# Mutating an antibody Fv against a cation efflux protein

The starting design was an antibody Fv directed at a cation efflux protein cytoplasmic domain-containing protein from Kutzneria sp. CA-103260. All structures and binding outcomes here are computational predictions, not experimental measurements.

Target sequence: MLEALQASQGLISSEVRGVSVQIEADRVVLHFALWRLTGEVEEDISDMVFELDALRGGHTAVETVIHVGPTDDSWPGRGGRLIYLAKDPAPGW

Starting design: VH: EVQLVQSGAEVKKPGESLKISCKGSGYTFTSRFIGWVRQMPGKGLEWMGVISPRLGSTRYSPSFQGQVTISADKSISTAYLQWSSLKASDTAMYYCARYAKEVVDNSLDLYMDVWGKGTTVTVSS VL: QSVLTQPPSASGTPGQRVTISCSGSSSSLGGKYVYWYQQLPGTAPKLFIYRNNNRPSGVPDRFSGSKSGTSASLAISGLRSEDEADYYCAAPGDSSVTIVFGTGTKVTVL

Backbone model:
């Protein structure tokens, strides 16, 4: 399941803070935490959804939950299985 | 304006190969998925599959898995639908359509927003 | 295999209201957006309704959509002869990248 997500992580734009996966009985919820919602981020999200769907052979329902905010306690995806976490950019550049 | 320009009508015999095309213009081709839809004469719309032109990844309907090949050449903004050996039952209209993508209500929404005019494929002896 | 069921035909006289149903199950329509496509004779389908009840630019406001539970509806108020076409509902399949089309409804203007 996670192999294509790992292979595609190099395609994630700088606006994505984190990605986690929550596995439910008959579906997978893909959680995103973003600094902001942009067209490039929508492309990244749609690519990840596509790759996950392709890896599962299309037999797994894939839902997305998108959060504009940090990956702290306020993130609904915090309880999921973390598959990507961006380092915060250095201050002042 | 956003357009999908499909290749012209095809008349073929059973057993021949065929590759039809769908060229996108008026938008960034790699930013949107392209789907294919079959419509047999007098019948409804059947979703065949979809490609991400950016990644080259595909997803097929179970009814079409192994029956056709969907591909894209992002350098010329073109998606393709291909048969290695046509059957008479492949006689149909074939549409390509672009997916809209939007984040709405904290989720991703994908649907076909722009359609090509279709390519008629006739397979007869 | 998911199926979205529509009546095969519907008809009305000019000026009447015609409705088209799209029926699914909790898995095929429950919690999902519905889309509607018009296909005029000999032409490609065209998006008429997205996300249950929104019209793209250029679609007349006499077309409206609604959804309740596992059923959706397209309504044409003030029916006109140019509305004679096939109409398809659609929804996401087992994944957001997949699409299931309804069985289609031919609308005839009497």
């Amino acid at each position: 399941m996670l192999e294509a997500l790992q292979a595609s992580q190099g395609l994630i734009s700088s606006e994505v803070r984190g990605v986690s996966v929550q596995i439910e009985a008959d579906r997978v919820v893909l959680h995103f935490a973003l600094w902001r919602l942009t067209g490039e981020v929508e492309e990244d999200i749609s690519d990840m959804v596509f790759e996950l769907d392709a890896l599962r052979g299309g037999h797994t329902a894939v839902e997305t939950v998108i959060h504009v905010g940090p990956t702290d306690d306020s993130w609904p995806g915090r309880g999921g299985r973390l598959i990507y976490l961006a380092k915060d950019p250095a201050p002042g550049w | 304006e956003v357009q999908l320009v499909q290749s012209g009508a095809e008349v073929k015999k059973p057993g021949e190969s065929l590759k039809i095309s769908c060229k996108g213009s008026g938008y960034t081709f790699t930013s949107r998925f392209i789907g294919w839809v079959r419509q047999m004469p007098g019948k409804g719309l059947e979703w065949m599959g979809v490609i991400s032109p950016r990644l080259g990844s595909t997803r097929y309907s179970p009814s079409f898995q192994g029956q056709v090949t969907i591909s894209a050449d992002k350098s010329i903004s073109t998606a393709y639908l291909q048969w290695s050996s046509l059957k008479a039952s492949d006689t149909a209209m074939y549409y390509c359509a672009r997916y809209a993508k939007e984040v709405v209500d904290n989720s991703l929404d994908l649907y076909m927003d722009v359609w090509g005019k279709g390519t008629t494929v006739t397979v007869s002896s | 295999q998911s199926v979205l069921t529509q009546p095969p035909s519907a008809s009305g006289t000019p000026g009447q209201r015609v409705t088209i149903s799209c029926s699914g199950s909790s898995s095929s329509l429950g919690g999902k957006y519905v889309y509607w496509y018009q296909q005029l004779p000999g032409t490609a389908p065209k998006l008429f309704i997205y996300r249950n009840n929104n019209r793209p630019s250029g679609v007349p406001d006499r077309f409206s959509g609604s959804k309740s539970g596992t059923s959706a509806s397209l309504a044409i108020s003030g029916l006109r002869s140019e509305d004679e076409a096939d109409y398809y509902c659609a929804a996401p399949g087992d994944s957001s990248v997949t699409i299931v089309f309804g069985t289609g409804t031919k609308v005839t203007v009497l």

Binder residues carry H: (heavy chain) or L: (light chain), and unprefixed residues belong to the target. Numbering is sequential along each chain.

The Fv sat on an acidic target helix running from Glu42 to Leu55. CDR-H1, CDR-H2 and CDR-L3 surrounded Phe50, while CDR-H3 reached across to the strand carrying Thr64 and Ile66. This design served as the first lead.

## Trial 1: H:L55R and H:R59E

In CDR-H2, H:Leu55 lay against Asp47 and Glu51, and H:Arg59 formed a salt bridge with Asp53. From the model, one would expect the double mutant to bind about as tightly as the current lead, which was kept.

H:Arg55 paired with Glu51, hydrogen-bonded to the Gln9 backbone and touched Leu11 and Asp47. H:Glu59 rested on Phe50 but put negative charge near Asp53. The new attraction and repulsion may have cancelled.

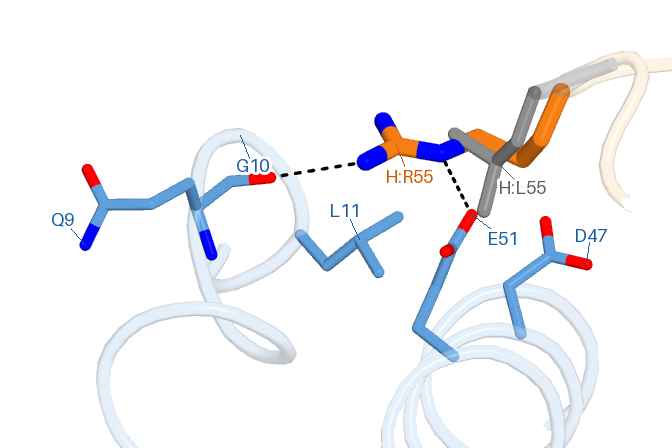
H:L55R with target Gln9, Leu11, Asp47 and Glu51; close-ups show old side chains in gray, new ones in orange and target residues in blue. Here and below, any dashes link polar atoms that lie close in one sampled model; only those that persist from model to model count as bonds in the text.

## Trial 2: H:V50M

H:Val50 in CDR-H2 packed against Phe50. Methionine at this position was predicted to disfavor binding and was dropped.

H:Met50 still touched Phe50, so the contacts offered little explanation. A longer, flexible side chain may fit less neatly beside the ring.

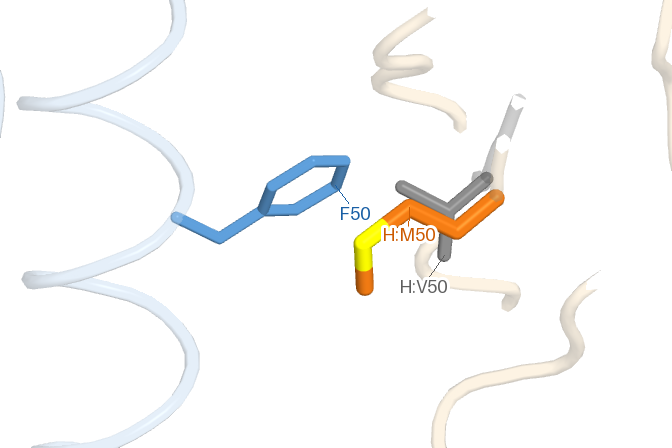
H:V50M with target Phe50.

## Trial 3: H:F33V, H:I51L and H:R59Y

H:Phe33 in CDR-H1 covered Ser46 and Phe50, H:Ile51 only grazed Phe50, and H:Arg59 paired with Asp53. The substitutions greatly reduced predicted affinity and were discarded.

The model could not place this variant reliably. Losing the H:Phe33 ring was a plausible cause, though it was not tested alone.

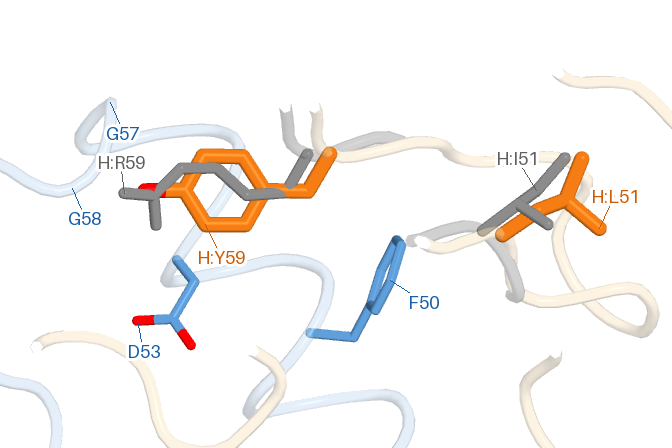
H:R59Y and H:I51L with target Phe50, Asp53, Gly57 and Gly58.

## Trial 4: H:F33M, H:L55V and L:V97H

H:Phe33 and L:Val97 of CDR-L3 both touched Phe50, with L:Val97 also meeting Asp53, while H:Leu55 contacted Asp47 and Glu51. I read the prediction as a large loss for binding, and the lead stood.

Again no dependable complex emerged. Changing two of Phe50's partners at once may have disrupted its hydrophobic surroundings.

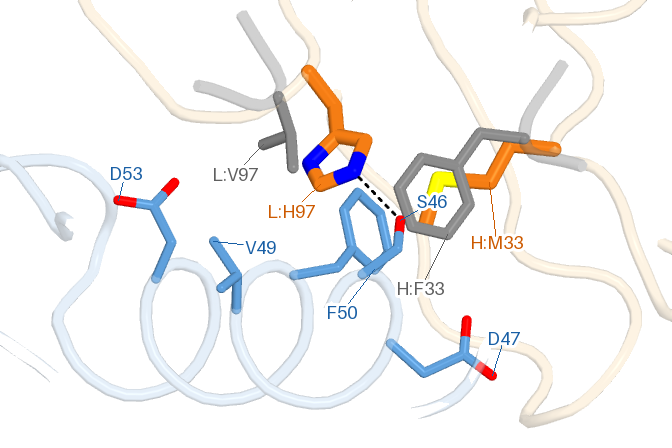
L:V97H and H:F33M with target Ser46, Asp47, Val49, Phe50 and Asp53.

## Trial 5: H:V50M, H:R54N and H:S107Q

H:Val50 touched Phe50, H:Arg54 in CDR-H2 made salt bridges to Glu43 and Asp47, and H:Ser107 in CDR-H3 brushed Thr64 and Ile66. The mutant was classed as affinity-reducing in the model and set aside.

H:Asn54 offered one hydrogen bond to Asp47 in place of the salt bridges, and H:Gln107 stayed peripheral. Removing positive charge may have hurt, but H:V50M had already been unfavorable alone.

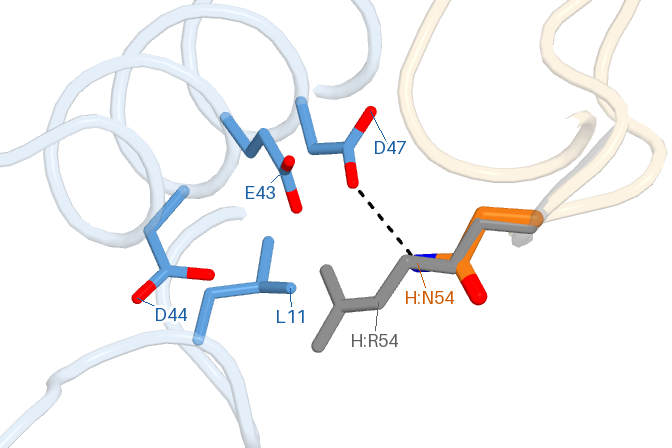
H:R54N with target Leu11, Glu43, Asp44 and Asp47.

## Trial 6: L:S95P

L:Ser95 in CDR-L3 hydrogen-bonded to Asp53. Proline left the Fv a weaker predicted binder and was not retained.

L:Pro95 touched Asp53 but could not donate a hydrogen bond, and L:Val97 lost contact with that aspartate. The ring may have altered how the loop sat.

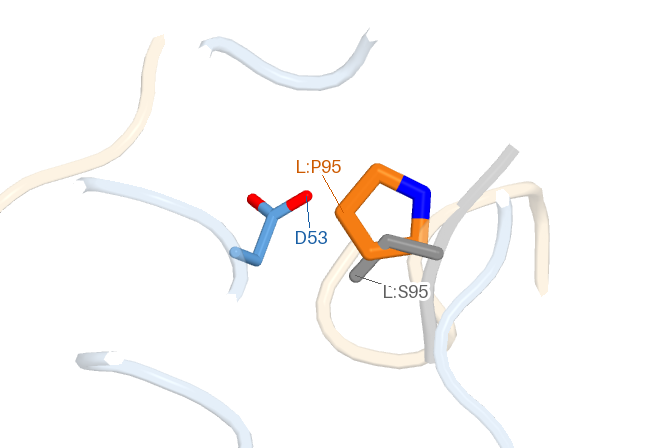
L:S95P with target Asp53.

## Trial 7: H:F33N, H:T58A and H:L108P

H:Phe33 lay on Ser46 and Phe50, and H:Thr58 skimmed Phe50 and Ala54. H:Leu108 in CDR-H3 packed against Ser46, Val49 and Thr64, with a backbone hydrogen bond to Thr64. This variant was expected to bind more weakly than the current lead, which remained.

H:Asn33 kept only Phe50, H:Ala58 stayed marginal, and H:Pro108 merely grazed Val62 and Glu63. Proline lacks both leucine's reach and a backbone NH, which probably loosened the hold on the strand, though the mutations were not separated.

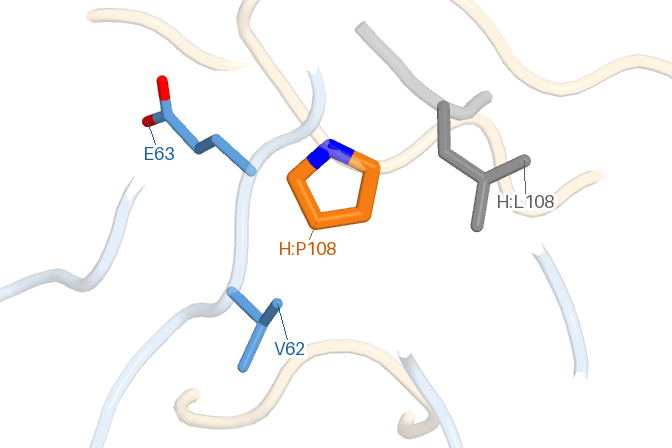
H:L108P with target Val62 and Glu63, the old binder laid onto the new pose.

## Trial 8: L:S95N

The hydrogen-bonding partner of Asp53, L:Ser95, became asparagine. This mutation disfavored binding in the model and was dropped.

L:Asn95 kept the hydrogen bond and packed against Asp53, yet L:Val97 again lost its contact there. Together with the proline result, this suggested that serine's small size mattered and a hydrogen bond alone was insufficient.

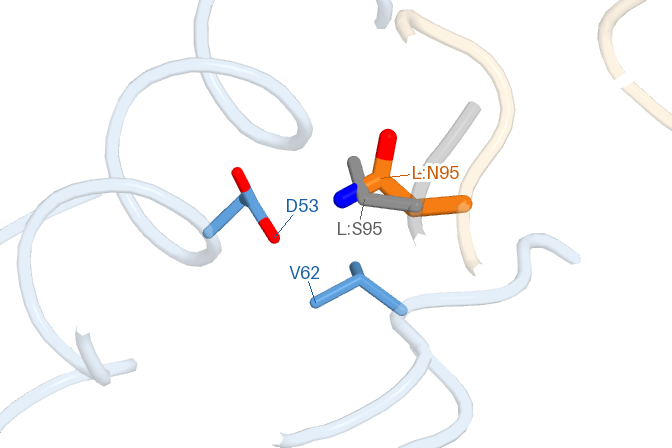
L:S95N with target Asp53 and Val62.

## Trial 9: H:S52D, H:L55F and H:V103G

H:Ser52 in CDR-H2 touched Phe50, and H:Leu55 lay on Asp47 and Glu51. H:Val103 in CDR-H3 contacted Leu37, Glu42 and Ile66, with a backbone hydrogen bond to Glu42. The substitutions sharply reduced computed affinity, leaving the lead unchanged.

No trustworthy binding geometry was found. Aspartate facing an acidic helix and glycine replacing a packing side chain were both reasonable suspects.

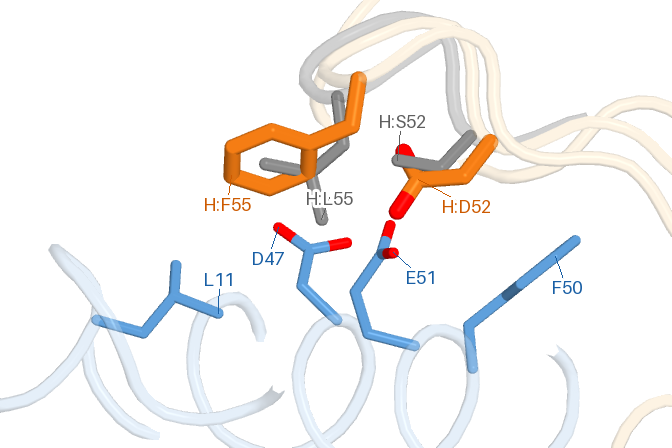
H:L55F and H:S52D with target Leu11, Asp47, Phe50 and Glu51.

## Trial 10: H:R59I

H:Arg59, the salt-bridge partner of Asp53, became isoleucine. As I saw it, this was a predicted gain for binding, and the variant became the current lead.

H:Ile59 packed against Phe50, Asp53 and Ala54. Compact hydrophobic coverage of this patch seemed worth more than the ion pair, which must compete with water. The earlier glutamate and tyrosine had come with other mutations and allowed no clean comparison.

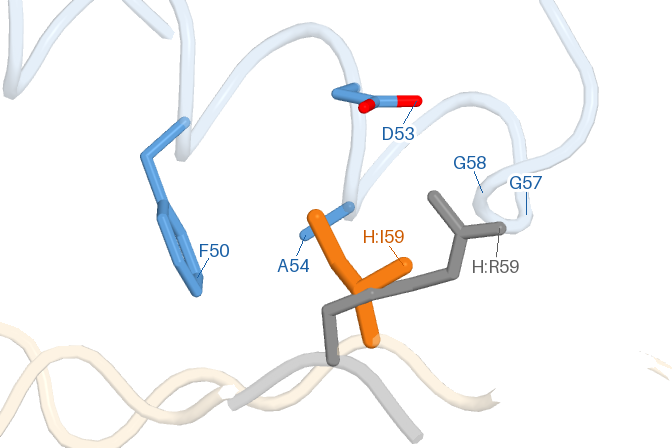
H:R59I with target Phe50, Asp53, Ala54, Gly57 and Gly58.

## Trial 11: H:S57M and H:K101L

H:Ser57 in CDR-H2 touched Phe50 and hydrogen-bonded to Glu51, while H:Lys101 in CDR-H3 packed against and hydrogen-bonded to Ser46. The model classed the pair as affinity-enhancing, and both were carried forward.

H:Met57 spread over Phe50, Glu51, Ala54 and Leu55, and H:Leu101 over Glu42, Glu43 and Ser46. H:Arg32 gained a salt bridge to Glu43. Broader packing apparently outweighed the lost hydrogen bonds, but neither mutation could be credited separately.

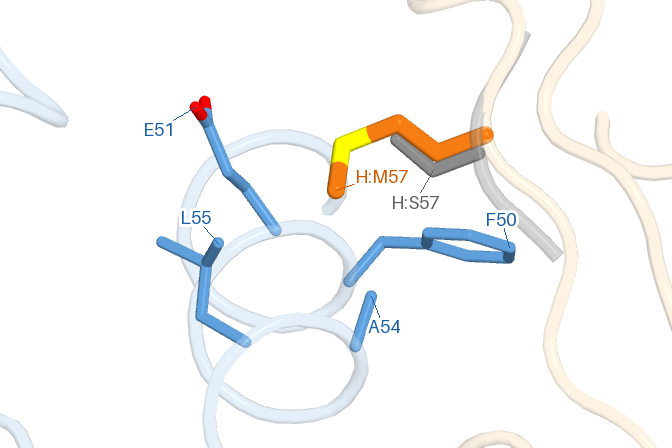
H:S57M with target Phe50, Glu51, Ala54 and Leu55.

## Trial 12: H:L101G, H:E102I and H:S107N

Within CDR-H3, H:Leu101 covered Glu42, Glu43 and Ser46, whereas H:Glu102 only brushed Glu42 and H:Ser107 grazed Thr64 and Ile66. The mutations left the Fv about as good a predicted binder and were not adopted.

All three new residues made only glancing contact, and the H:Arg32 salt bridge disappeared. New hydrogen bonds to His59 from L:Asp94 and the H:Tyr60 backbone may have compensated. Leucine at H:101 thus appeared dispensable in this combination.

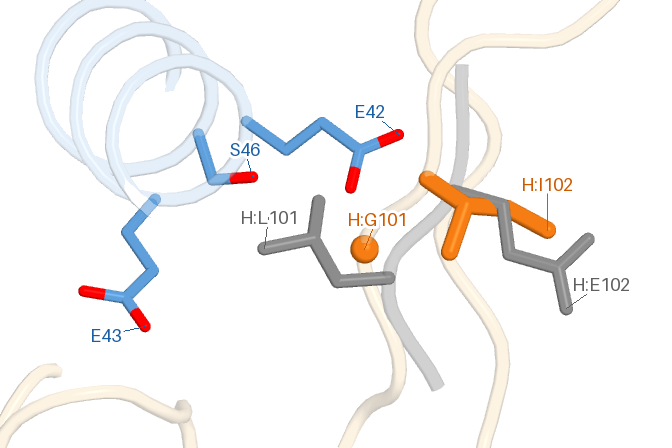
H:L101G and H:E102I with target Glu42, Glu43 and Ser46.

## Trial 13: H:T28R

H:Thr28 in CDR-H1 had no persistent target contact. The arginine variant was expected to bind about as tightly as the current lead, which stayed in place.

H:Arg28 formed a salt bridge with Glu43, while H:Arg54 switched from Glu43 to Asp44 and H:Met57 lost Leu55. With H:Arg32 already serving Glu43 in the lead, another arginine perhaps had little to add.

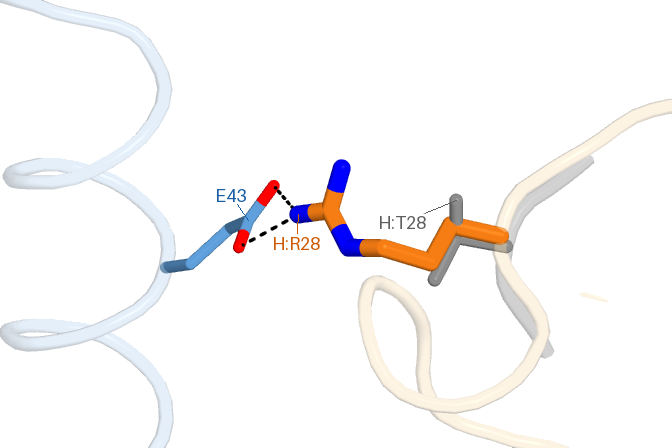
H:T28R with target Glu43.

## Trial 14: H:T28R, H:S52A and L:T98S

H:Ser52 lay against Phe50, while neither H:Thr28 nor L:Thr98 in CDR-L3 made lasting target contact. Together the mutations were predicted to favor binding, and all three entered the current lead.

H:Arg28 again paired with Glu43, H:Ala52 kept the Phe50 contact, and L:Ser98 remained uninvolved. H:Ile59 additionally reached Gly58, and L:Ser95 reached His59. Since H:T28R alone had been neutral, the gain seemed to require at least one other mutation. Alanine may suit the aromatic ring better than serine, but this was not isolated.

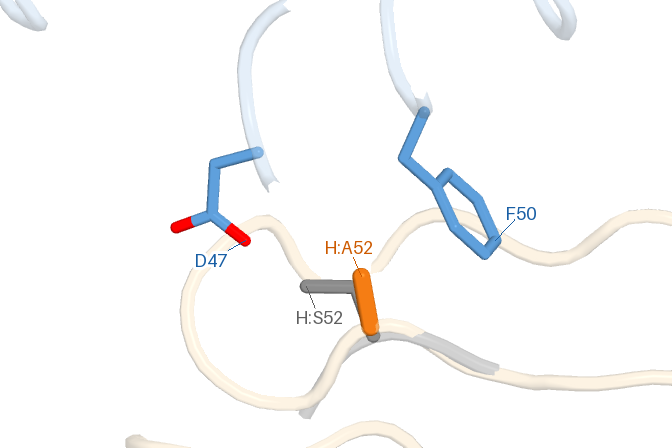
H:S52A with target Asp47 and Phe50.

## Trial 15: H:S31D, H:L55W and H:L101F

H:Ser31 in CDR-H1 touched Glu43, H:Leu55 contacted Leu11, Asp47, Phe50 and Glu51, and H:Leu101 covered Glu42, Glu43 and Ser46. The substitutions reduced predicted affinity and were discarded.

H:Asp31 brought like charge beside Glu43, and the H:Arg28–Glu43 and H:Arg54–Asp44 salt bridges vanished. H:Trp55 retained only Leu11, while H:Phe101 kept leucine's partners. Repulsion and lost helix packing were the likelier causes.

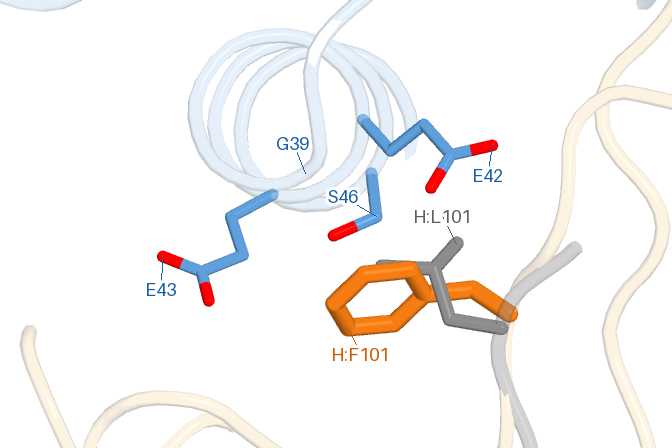
H:L101F with target Gly39, Glu42, Glu43 and Ser46.

## Trial 16: H:M57W, H:V103L and H:L108Q

H:Met57 lay on Phe50 and Glu51, and H:Val103 on Leu37, Glu42 and Ile66. H:Leu108 contacted Ile45, Ser46, Val49 and Thr64, keeping its backbone bond to Thr64. I took the computed result as a loss for binding, and the lead was retained.

H:Trp57 added Ala54, Leu55 and a hydrogen bond to Glu51. However, H:Leu103 lost Leu37, and H:Gln108 held only Ser46, through packing and a hydrogen bond. Weaker hydrophobic anchoring by CDR-H3 probably outweighed anything the tryptophan offered.

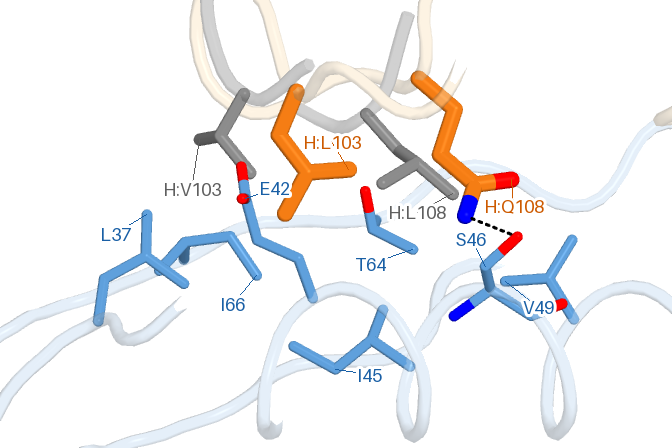
H:L108Q and H:V103L with target Leu37, Glu42, Ile45, Ser46, Val49, Thr64 and Ile66.

## The resulting design

The best design came from trial 14 and carried H:T28R, H:S52A, H:S57M, H:R59I, H:K101L and L:T98S. It was predicted to bind far better than the start, with a confidently modelled interface.

Final design: VH: EVQLVQSGAEVKKPGESLKISCKGSGYRFTSRFIGWVRQMPGKGLEWMGVIAPRLGMTIYSPSFQGQVTISADKSISTAYLQWSSLKASDTAMYYCARYALEVVDNSLDLYMDVWGKGTTVTVSS VL: QSVLTQPPSASGTPGQRVTISCSGSSSSLGGKYVYWYQQLPGTAPKLFIYRNNNRPSGVPDRFSGSKSGTSASLAISGLRSEDEADYYCAAPGDSSVSIVFGTGTKVTVL

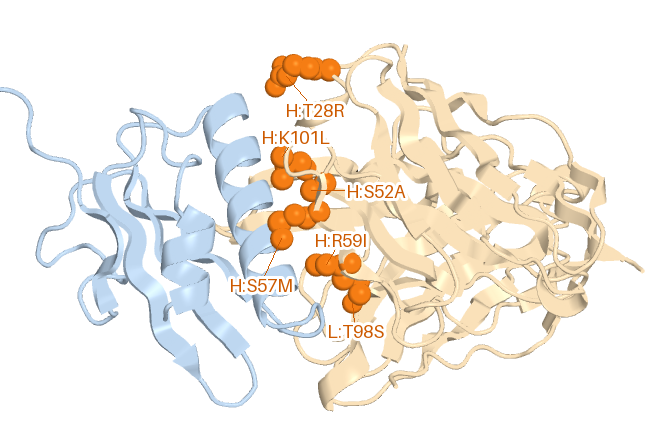
The whole final complex, with the target in pale blue, the binder in pale orange and side chains that differ from the start as orange spheres.

## What this target wants from a binder

The predictions favored a hydrophobic enclosure around Phe50, built from H:Phe33, H:Val50, H:Ala52, H:Leu55, H:Met57, H:Ile59 and L:Val97. The clearest single lesson was isoleucine at H:59, where packing beat a salt bridge. Fit also mattered, since methionine at H:50 fared worse than valine.

A second anchor lay between helix and strand, where the favored designs kept aliphatic H:Val103 and H:Leu108 and backbone hydrogen bonds to Thr64 and Ile66. Position H:101 appeared more tolerant. Arginines at H:28, H:32 and H:54 complemented Glu43, Asp44 and Asp47, although adding H:Arg28 alone brought no predicted gain. Beside Asp53, the model preferred small L:Ser95 to proline or asparagine.

The predictions argued against replacing H:Phe33, putting proline or glutamine at H:108, and placing aspartate at H:31 or H:52 near the acidic helix. Those cautions all came from combined mutations and remain inferences.